Substitutions in a minibinder against a Marinobacter solute-binding protein

The surface covered by this binder had two main parts: a largely hydrophobic helix at the target's N-terminus, and a neighbouring patch where arginines sat beside methionines and a nonpolar loop. The target was a family 3 bacterial extracellular solute-binding protein from Marinobacter, and the binder was a 90-residue minibinder with four helices.

Target sequence: MLTIKRFYAWILAALLMLPAGTVAEQSDQIKITAIFDEPTTAAGFAILKQAYQRLGVDASILITPSRRALMMAETGLVDGDLFRIKRVAQLYPNLIRVEHPLLHGTLKAVVRKNEEHFLALPPEPSRAVAVRRGIIISELTAQNMGMIPVYANSNAQALSLLESKRVDVALFTFVAQFSPLKQKDLANIHIIEEPLAAYDLYHYLNRRHWKLANALPEVLKQLEEEGIKEEILEDFRERQGEWGTQQ

Starting binder sequence: SEEDELQDAIDALILLYVRAGHTDAGLDIMNASVDEMQKVKEENPDAYRRLLEAAIEALTLLLEQGRASPRIARRLRAIRRRVRRKRRAQ

Modelled complex:
Amino acid sequence: MLTIKRFYAWILAALLMLPAGTVAEQSDQIKITAIFDEPTTAAGFAILKQAYQRLGVDASILITPSRRALMMAETGLVDGDLFRIKRVAQLYPNLIRVEHPLLHGTLKAVVRKNEEHFLALPPEPSRAVAVRRGIIISELTAQNMGMIPVYANSNAQALSLLESKRVDVALFTFVAQFSPLKQKDLANIHIIEEPLAAYDLYHYLNRRHWKLANALPEVLKQLEEEGIKEEILEDFRERQGEWGTQQ
Amino acid sequence: SEEDELQDAIDALILLYVRAGHTDAGLDIMNASVDEMQKVKEENPDAYRRLLEAAIEALTLLLEQGRASPRIARRLRAIRRRVRRKRRAQ
């Protein structure tokens, strides 16, 4: 659209007129961004909030699309981002990784039932694959394997691309043993149990919060050793299972 | 694509507000950006609405940070009221 391009050009020109921002010290309140991915987002935040509480910090969450969430955290408009893969520290130089894993996930391929042959590994180069936009591990894995992403804006949309045969393979993340797919949807698909990737998810803070970023790993380790982290995760898994039995 | 172009424009707008957010000159640029968004309205009313929503979100987050002087915060709230009025007219 010509008017959108003109607006964008005006913004870029205006940015040249402004100094590079300075990073200000924050209060003991922390606002972090997260993508919409329930129950995983709520579970991860519950763990993190306990860690912050031990440091006397009140944390709050803002649900935001993935690219915007990382941009807002990196520029300092918010204080950090709930959790991302380890590699985000290399992609976003103003974000500091909190050096104790918050959650663990796997990336798995999904095909329509009785179509397992689409999972010849290594995948054929140039195979189209449904990936959820902003799920960095999915995007990187598809790229590294030479596959062509067809972007979805939700897990449901990614599944719809698969079911409508717009793609033959879709990638889903299984974080903390939470399923990205509803029980009712499993009847028509096959999940390949051998993961394409296994990875840790880390909390990230804007570099202005380097003191908090250095303090949090030991607190997270203590929560894990005390069994609090696993207790929180089990509570969320029980609620997810109860939802799934109502079908 | 058109959606990618709009997302790029929204991200750039948020970056502009972050860099502008604490000085009178920056706030003048924010006001000017609202005038520039208006030029999008007739050709792409959905894009205009989404730009206004992004501006409101950025202004709200800047105000919540609490770094602005009382005078600058008053100006930020005035800009946010201006943007909110334009959004309601949609």

All structures and binding effects described here were computed, and none was measured. Each candidate was made from the best design so far and compared with it.

1. I10W+E57F+Q65E was predicted to bind far worse than the starting design. Binder Gln65, in helix 3, had hydrogen-bonded to the backbone of target Gly76 and Leu77, while binder Ile10 and Glu57 had only grazed the area around target Arg68. The candidate could not be placed reliably on the target. Glutamate lacks glutamine's amide donor, which may have mattered, but the three substitutions were not separated.

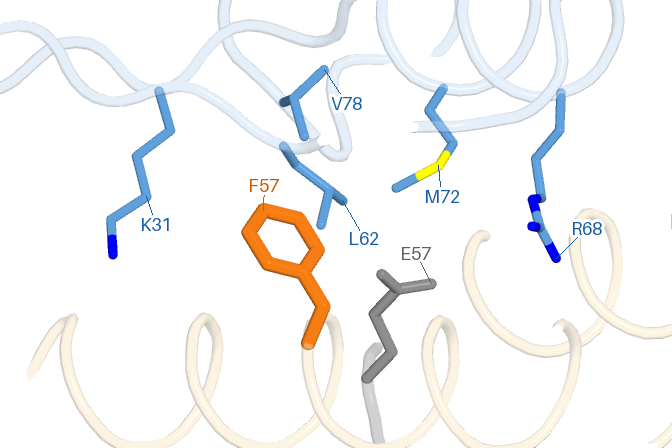
E57F near target Leu62, Arg68 and Met72, with the old side chain in gray, the new one in orange and target residues in blue. Here and below, any dashes link polar atoms that lie close in one sampled model; the description keeps to bonds found in a majority of the models.

2. With L15P, predicted affinity was much lower. Binder Leu15, in helix 1, had rested against the target's own Leu15, and no dependable complex emerged with proline there. Proline has no backbone NH to donate within a helix, so it probably distorted helix 1 besides removing a hydrophobic contact.

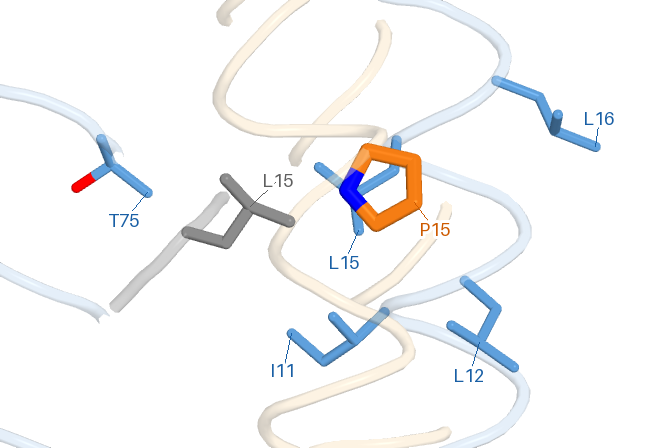
L15P laid onto the earlier design's pose, near target Ile11, Leu12 and Leu15.

3. L16V was predicted to weaken binding greatly. Binder Leu16 had reached from helix 1 to target Ile11, Ala14 and Leu15, whereas the valine candidate's position was uncertain. Valine is also hydrophobic, but it is shorter and its beta branch suits helices less well, so reach and helix stability may both have suffered.

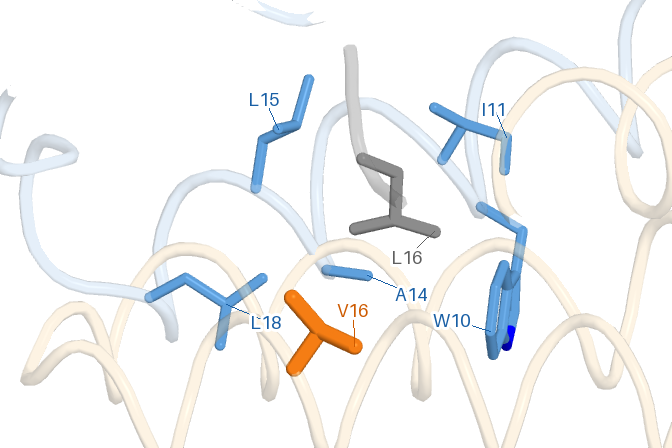
L16V laid onto the earlier design's pose, beside target Ile11, Ala14 and Leu15.

4. D8A+L61V+E64R gave a much lower predicted affinity. Binder Asp8 and Glu64 had formed salt bridges with target Arg67 and Lys31 respectively, and binder Leu61 had nestled among target Lys31, Leu62, Met72, Leu77 and Val78. No trustworthy arrangement replaced these contacts. Removing a charge, shortening the leucine or setting arginine opposite lysine could each have contributed.

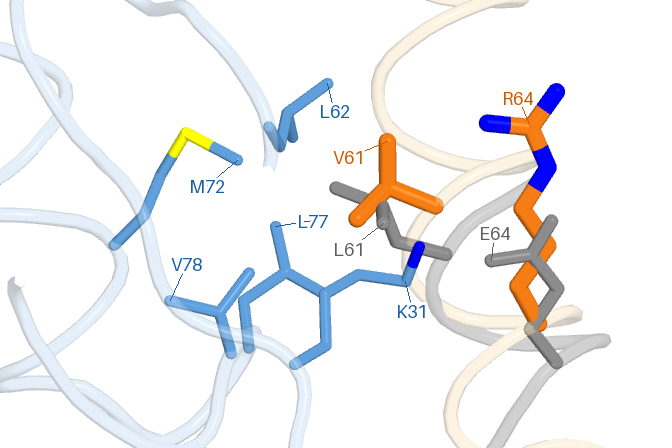
L61V and E64R laid onto the earlier design's pose, with target Lys31, Leu62, Met72, Leu77 and Val78.

5. The L13R candidate was predicted to bind much worse. Binder Leu13, in helix 1, had only brushed target Phe7 and Ile11, so lost contact hardly explained why the candidate had no convincing placement. A long, charged side chain may have been hard to accommodate beside this hydrophobic surface or within the binder's own fold.

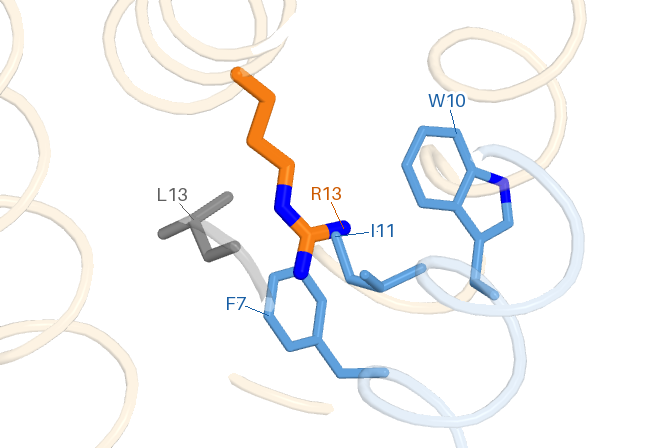
L13R laid onto the earlier design's pose, near target Phe7, Trp10 and Ile11.

6. E5Y lowered predicted affinity sharply. Binder Glu5, early in helix 1, had lain against target Lys5 and formed a salt bridge with it. Tyrosine's contacts could not be assigned with confidence, but a neutral ring cannot preserve that charge pair, a plausible reason for the loss.

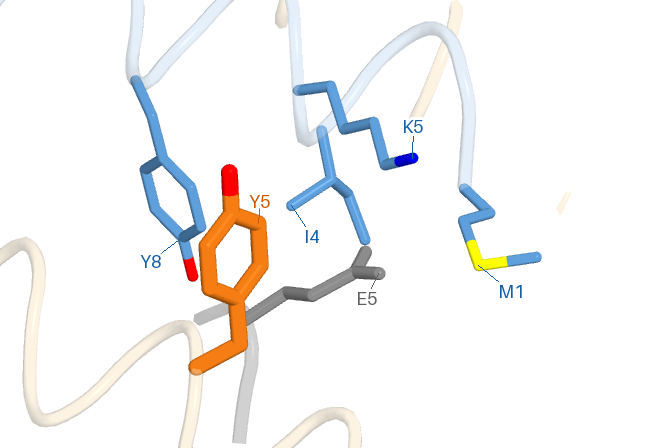
E5Y with target Met1, Ile4, Lys5 and Tyr8.

7. I10D+A20F+E36F was predicted to weaken binding. Binder Glu36, in helix 2, had leaned on target Phe7 and Trp10, while binder Ile10 and Ala20 had made glancing contact with target Arg68 and Leu18 respectively. The new complex was too uncertain to interpret. The added rings may have crowded the target helix, though no substitution could be blamed individually.

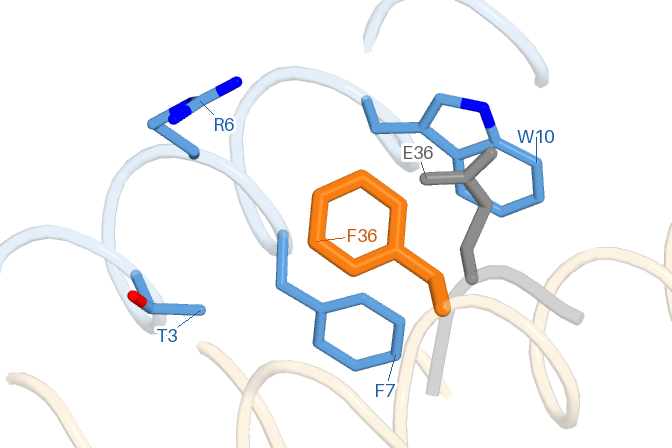
E36F beside target Thr3, Arg6, Phe7 and Trp10.

8. I14K left predicted affinity about the same. Binder Ile14, in helix 1, had sat against target Arg68 and Met71, and lysine found no lasting partner. Binder Asp8 and Asp11 also lost their salt bridges to target Arg67, and Asp11 lost contact with target Met71. The contacts did not explain why this cost so little. The starting design remained the best design so far.

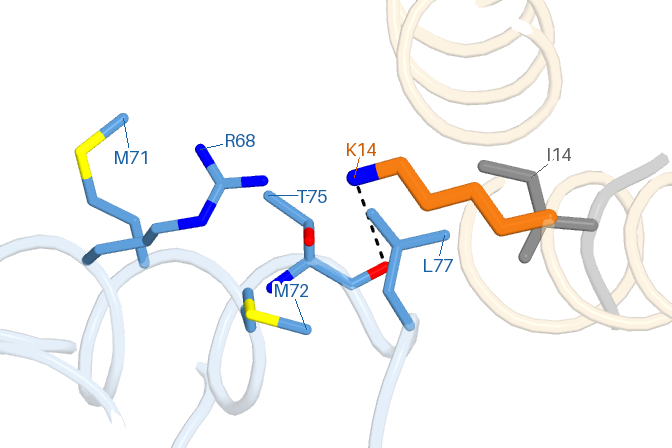
I14K near target Arg68, Met71 and Met72.

9. R87Y was predicted to strengthen binding. Neither arginine nor tyrosine at this helix 4 position made a persistent contact with the target, so the interface offered no direct explanation. An effect on the binder's own structure or charge was possible. The substitution was carried forward.

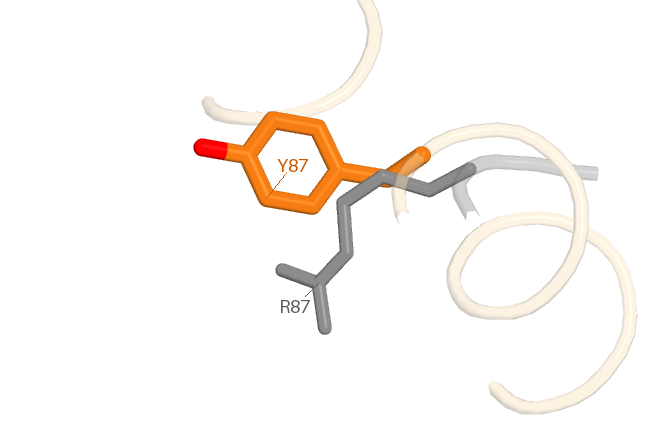
R87Y, with no target residue close enough to be drawn.

10. With E57Q, predicted affinity was much higher. In the best design so far, binder Glu57 in helix 3 had formed a salt bridge with target Arg68 and touched target Met72. Glutamine kept the methionine contact and hydrogen-bonded to the arginine. Meanwhile binder Glu53 gained a salt bridge to target Arg68, and binder Ile14 regained contact with target Met71. A neutral amide may have let the arginine pair with the glutamate one helical turn away while still holding it from position 57. E57Q was kept alongside R87Y.

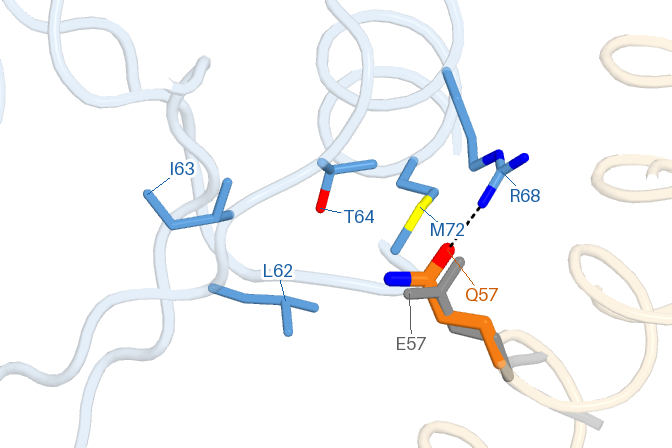
E57Q with target Leu62, Thr64, Arg68 and Met72.

11. The M30I candidate was predicted to bind worse. Binder position 30, in helix 2, had no stable target contact with either side chain. Elsewhere, binder Asp4 gained a salt bridge to target Arg133 and binder Ala20 met target Leu18, but binder Glu53 lost its bridge to target Arg68. The branched isoleucine may have altered the binder's internal packing enough to cause an unfavorable exchange.

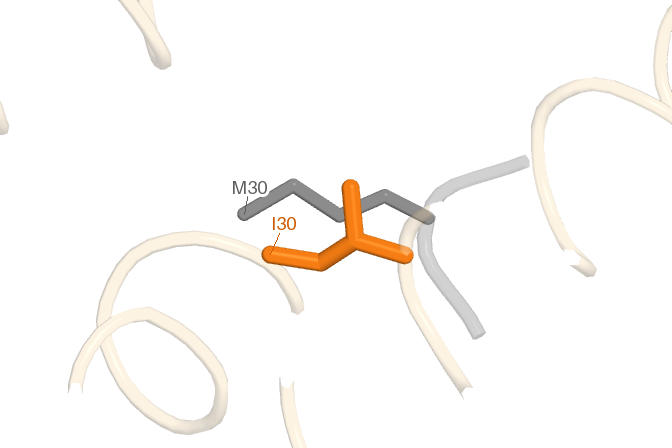
M30I, with no target residue near enough to show.

12. I14R was predicted to weaken binding severely. Binder Ile14 had fitted against target Arg68, Met71 and Met72, whereas arginine only skimmed target Thr75. Binder Asp11 lost its salt bridge to target Arg67, and binder Glu53 and Gln57 lost their polar links to target Arg68. Positive charge alone was an incomplete explanation, since lysine had been tolerated here. Arginine's bulkier end may have mattered, or the newly formed network around target Arg68 may have given this design more to lose.

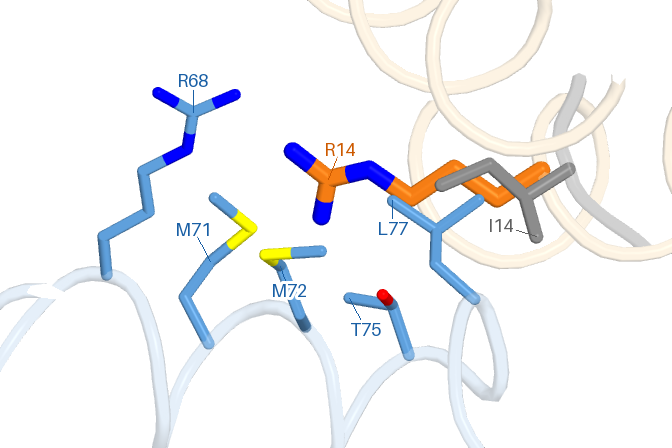
I14R near target Arg68, Met71, Met72 and Thr75.

13. N31Q made no appreciable difference to predicted affinity. This helix 2 position did not engage the target consistently before or after, which fitted a small effect from lengthening an amide side chain by one carbon. The substitution was not kept.

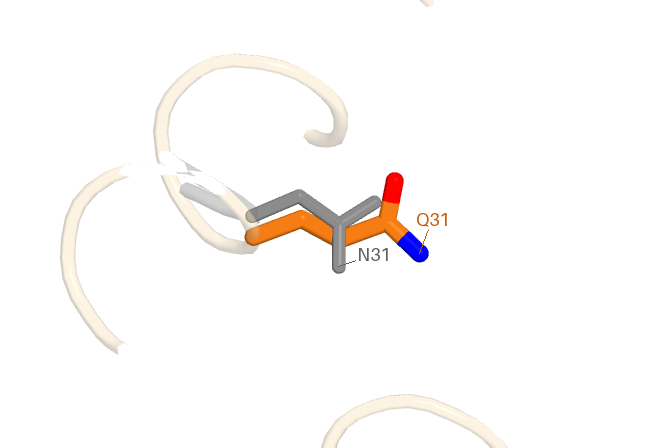
N31Q, with no target residue within drawing distance.

14. For V18L+V40F+Q57W, predicted affinity was far lower. Binder Val18 had contacted target Thr75 and Leu77, binder Val40 had touched target Thr3, and binder Gln57 had engaged target Arg68 and Met72. The candidate had no well-defined binding position. All three side chains grew, so crowding was plausible, and tryptophan lacks the amide oxygen that can accept a hydrogen bond from arginine. Their separate effects remained unknown.

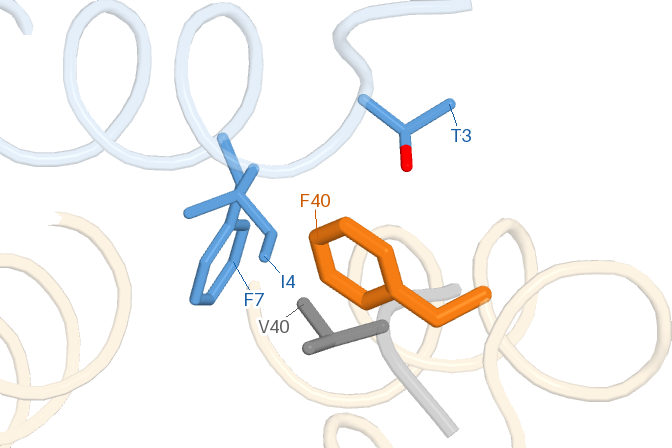
V40F beside target Thr3, Ile4 and Phe7.

15. E53W lowered predicted affinity. Binder Glu53, in helix 3, had paired with target Arg68, while tryptophan made no sustained contact. That arginine also lost its hydrogen bond to binder Gln57 and instead met binder Gln7, Ile10 and Asp11 on helix 1. Binder Gln7 and Ala9 lost contact with target Arg67 and Phe7 respectively. The arginine's new partners apparently did not make up for these losses.

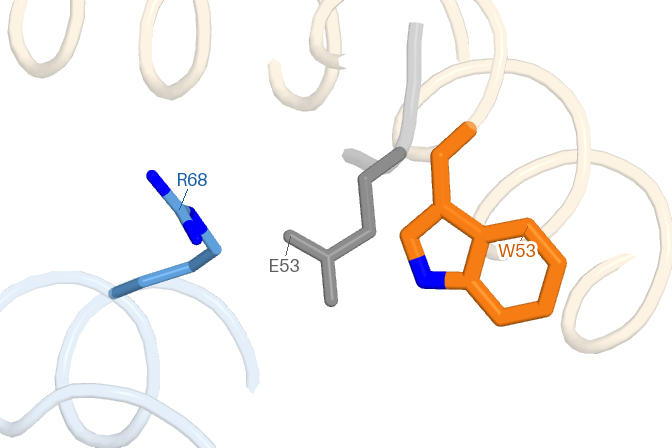
E53W and target Arg68.

16. L16Y+A20V+L61W was predicted to bind far worse. The binder shifted on the target, and its Trp61 lay against target Phe36, Glu38, Ile61, Ile63 and Trp243, away from the leucine's site among target Leu62, Met72, Leu77 and Val78. Binder Tyr16 kept target Ala14 and Leu15 but lost Ile11, while binder Val20 reached target Leu18. Other contacts formed along the target helix, yet binder Asp8 and Asp11 lost their bridges to target Arg67. Tryptophan may have been too large for the original site, although it was never tried alone.

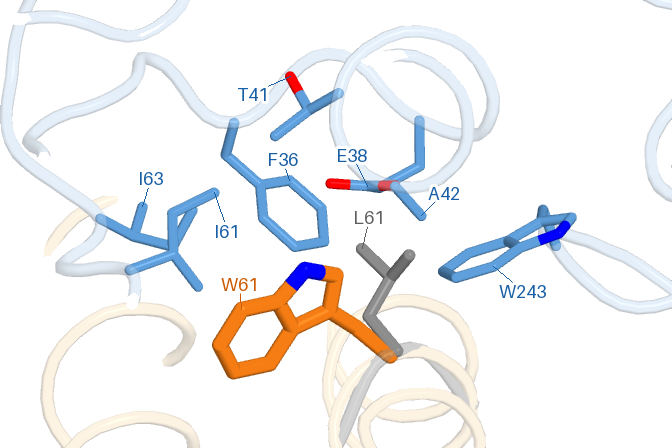
L61W with the old binder laid onto the new pose, near target Phe36, Glu38, Ile61, Ile63 and Trp243.

17. G21A+Q38E+R84I was predicted to bind better. None of these positions, in helices 1, 2 and 4 respectively, held a regular target contact before or after. However, binder Leu16 and Ala20 both gained packing against target Leu18. Alanine favors a helix more than glycine does and might have steadied that end of helix 1, but the gain could be credited only to the group. All three were carried forward.

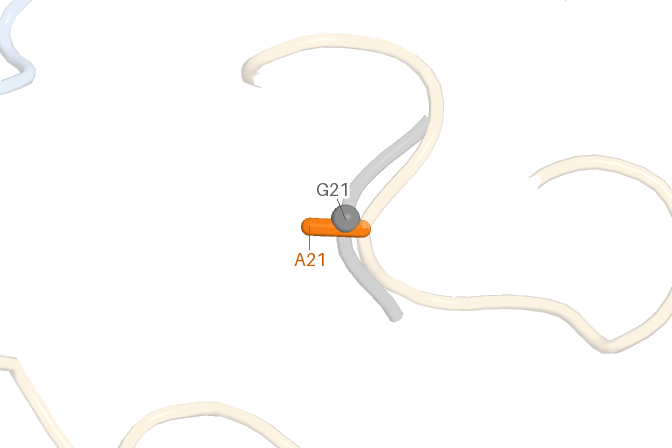
G21A, with no target residue close enough to appear.

18. E38Q+Q57E+I84R gave a much lower predicted affinity. All three restored starting residues, and binder positions 38 and 84 still had no lasting target partner. Binder Glu57 swapped the hydrogen bond to target Arg68 for a salt bridge and stayed against target Met72. Binder Ile14 lost its packing with target Arg68 and Met71, and binder Glu3 lost contact with target Arg133. Candidate 10 made position 57 the likeliest cause, though the other reversions may have contributed.

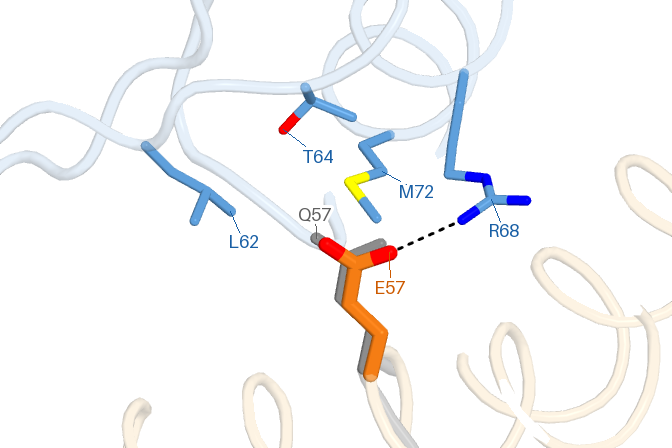
Q57E with target Leu62, Thr64, Arg68 and Met72.

The best design overall was candidate 17, which carried G21A+Q38E+E57Q+R84I+R87Y. It was predicted to bind far better than the starting design, and its interface was modelled with confidence.

Final binder sequence: SEEDELQDAIDALILLYVRAAHTDAGLDIMNASVDEMEKVKEENPDAYRRLLEAAIQALTLLLEQGRASPRIARRLRAIRRRVIRKYRAQ

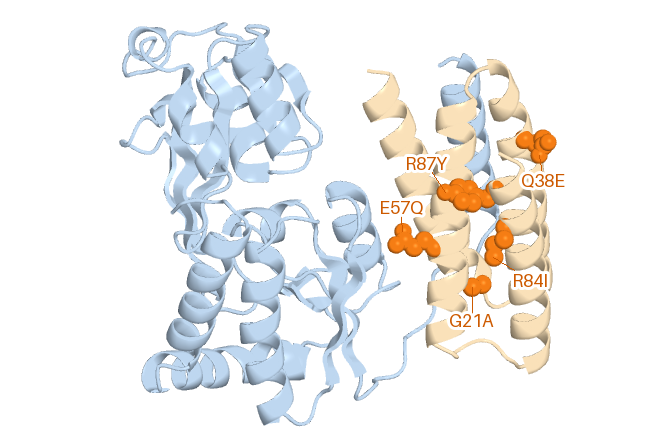
The whole final complex, with the target in pale blue, the binder in pale orange and side chains that differ from the start as orange spheres.

The predictions favored a binder that covered the target's N-terminal helix with closely fitting, mostly nonpolar side chains. Binder Ala9, Ala12, Leu15, Leu16 and Ala20 lined the stretch from target Phe7 to Leu18, while helix 2 covered target Phe7 and Trp10. On the neighbouring patch, they favored medium-sized aliphatic residues: binder Ile14 against target Met71 and Met72, and binder Leu61 among target Leu62, Met72, Leu77 and Val78.

Around these contacts, the favored design had acids at binder positions 5, 8, 11 and 64 facing target Lys5, Arg67 and Lys31, and binder Gln65 bonded to the target's loop backbone. Of those five positions, only 5 was changed alone. The clearest preference was at target Arg68, where an acid at binder position 53 with a neutral amide at 57 was predicted to bind much better than acids at both.

The predictions argued against proline at binder position 15, valine at 16, arginine at 13 or 14, and aromatic replacements for the acids at 5 and 53. Every combination that put larger rings into the interface also lowered predicted affinity. Positions without direct contact moved predicted binding in both directions, so they could not be assumed free to change.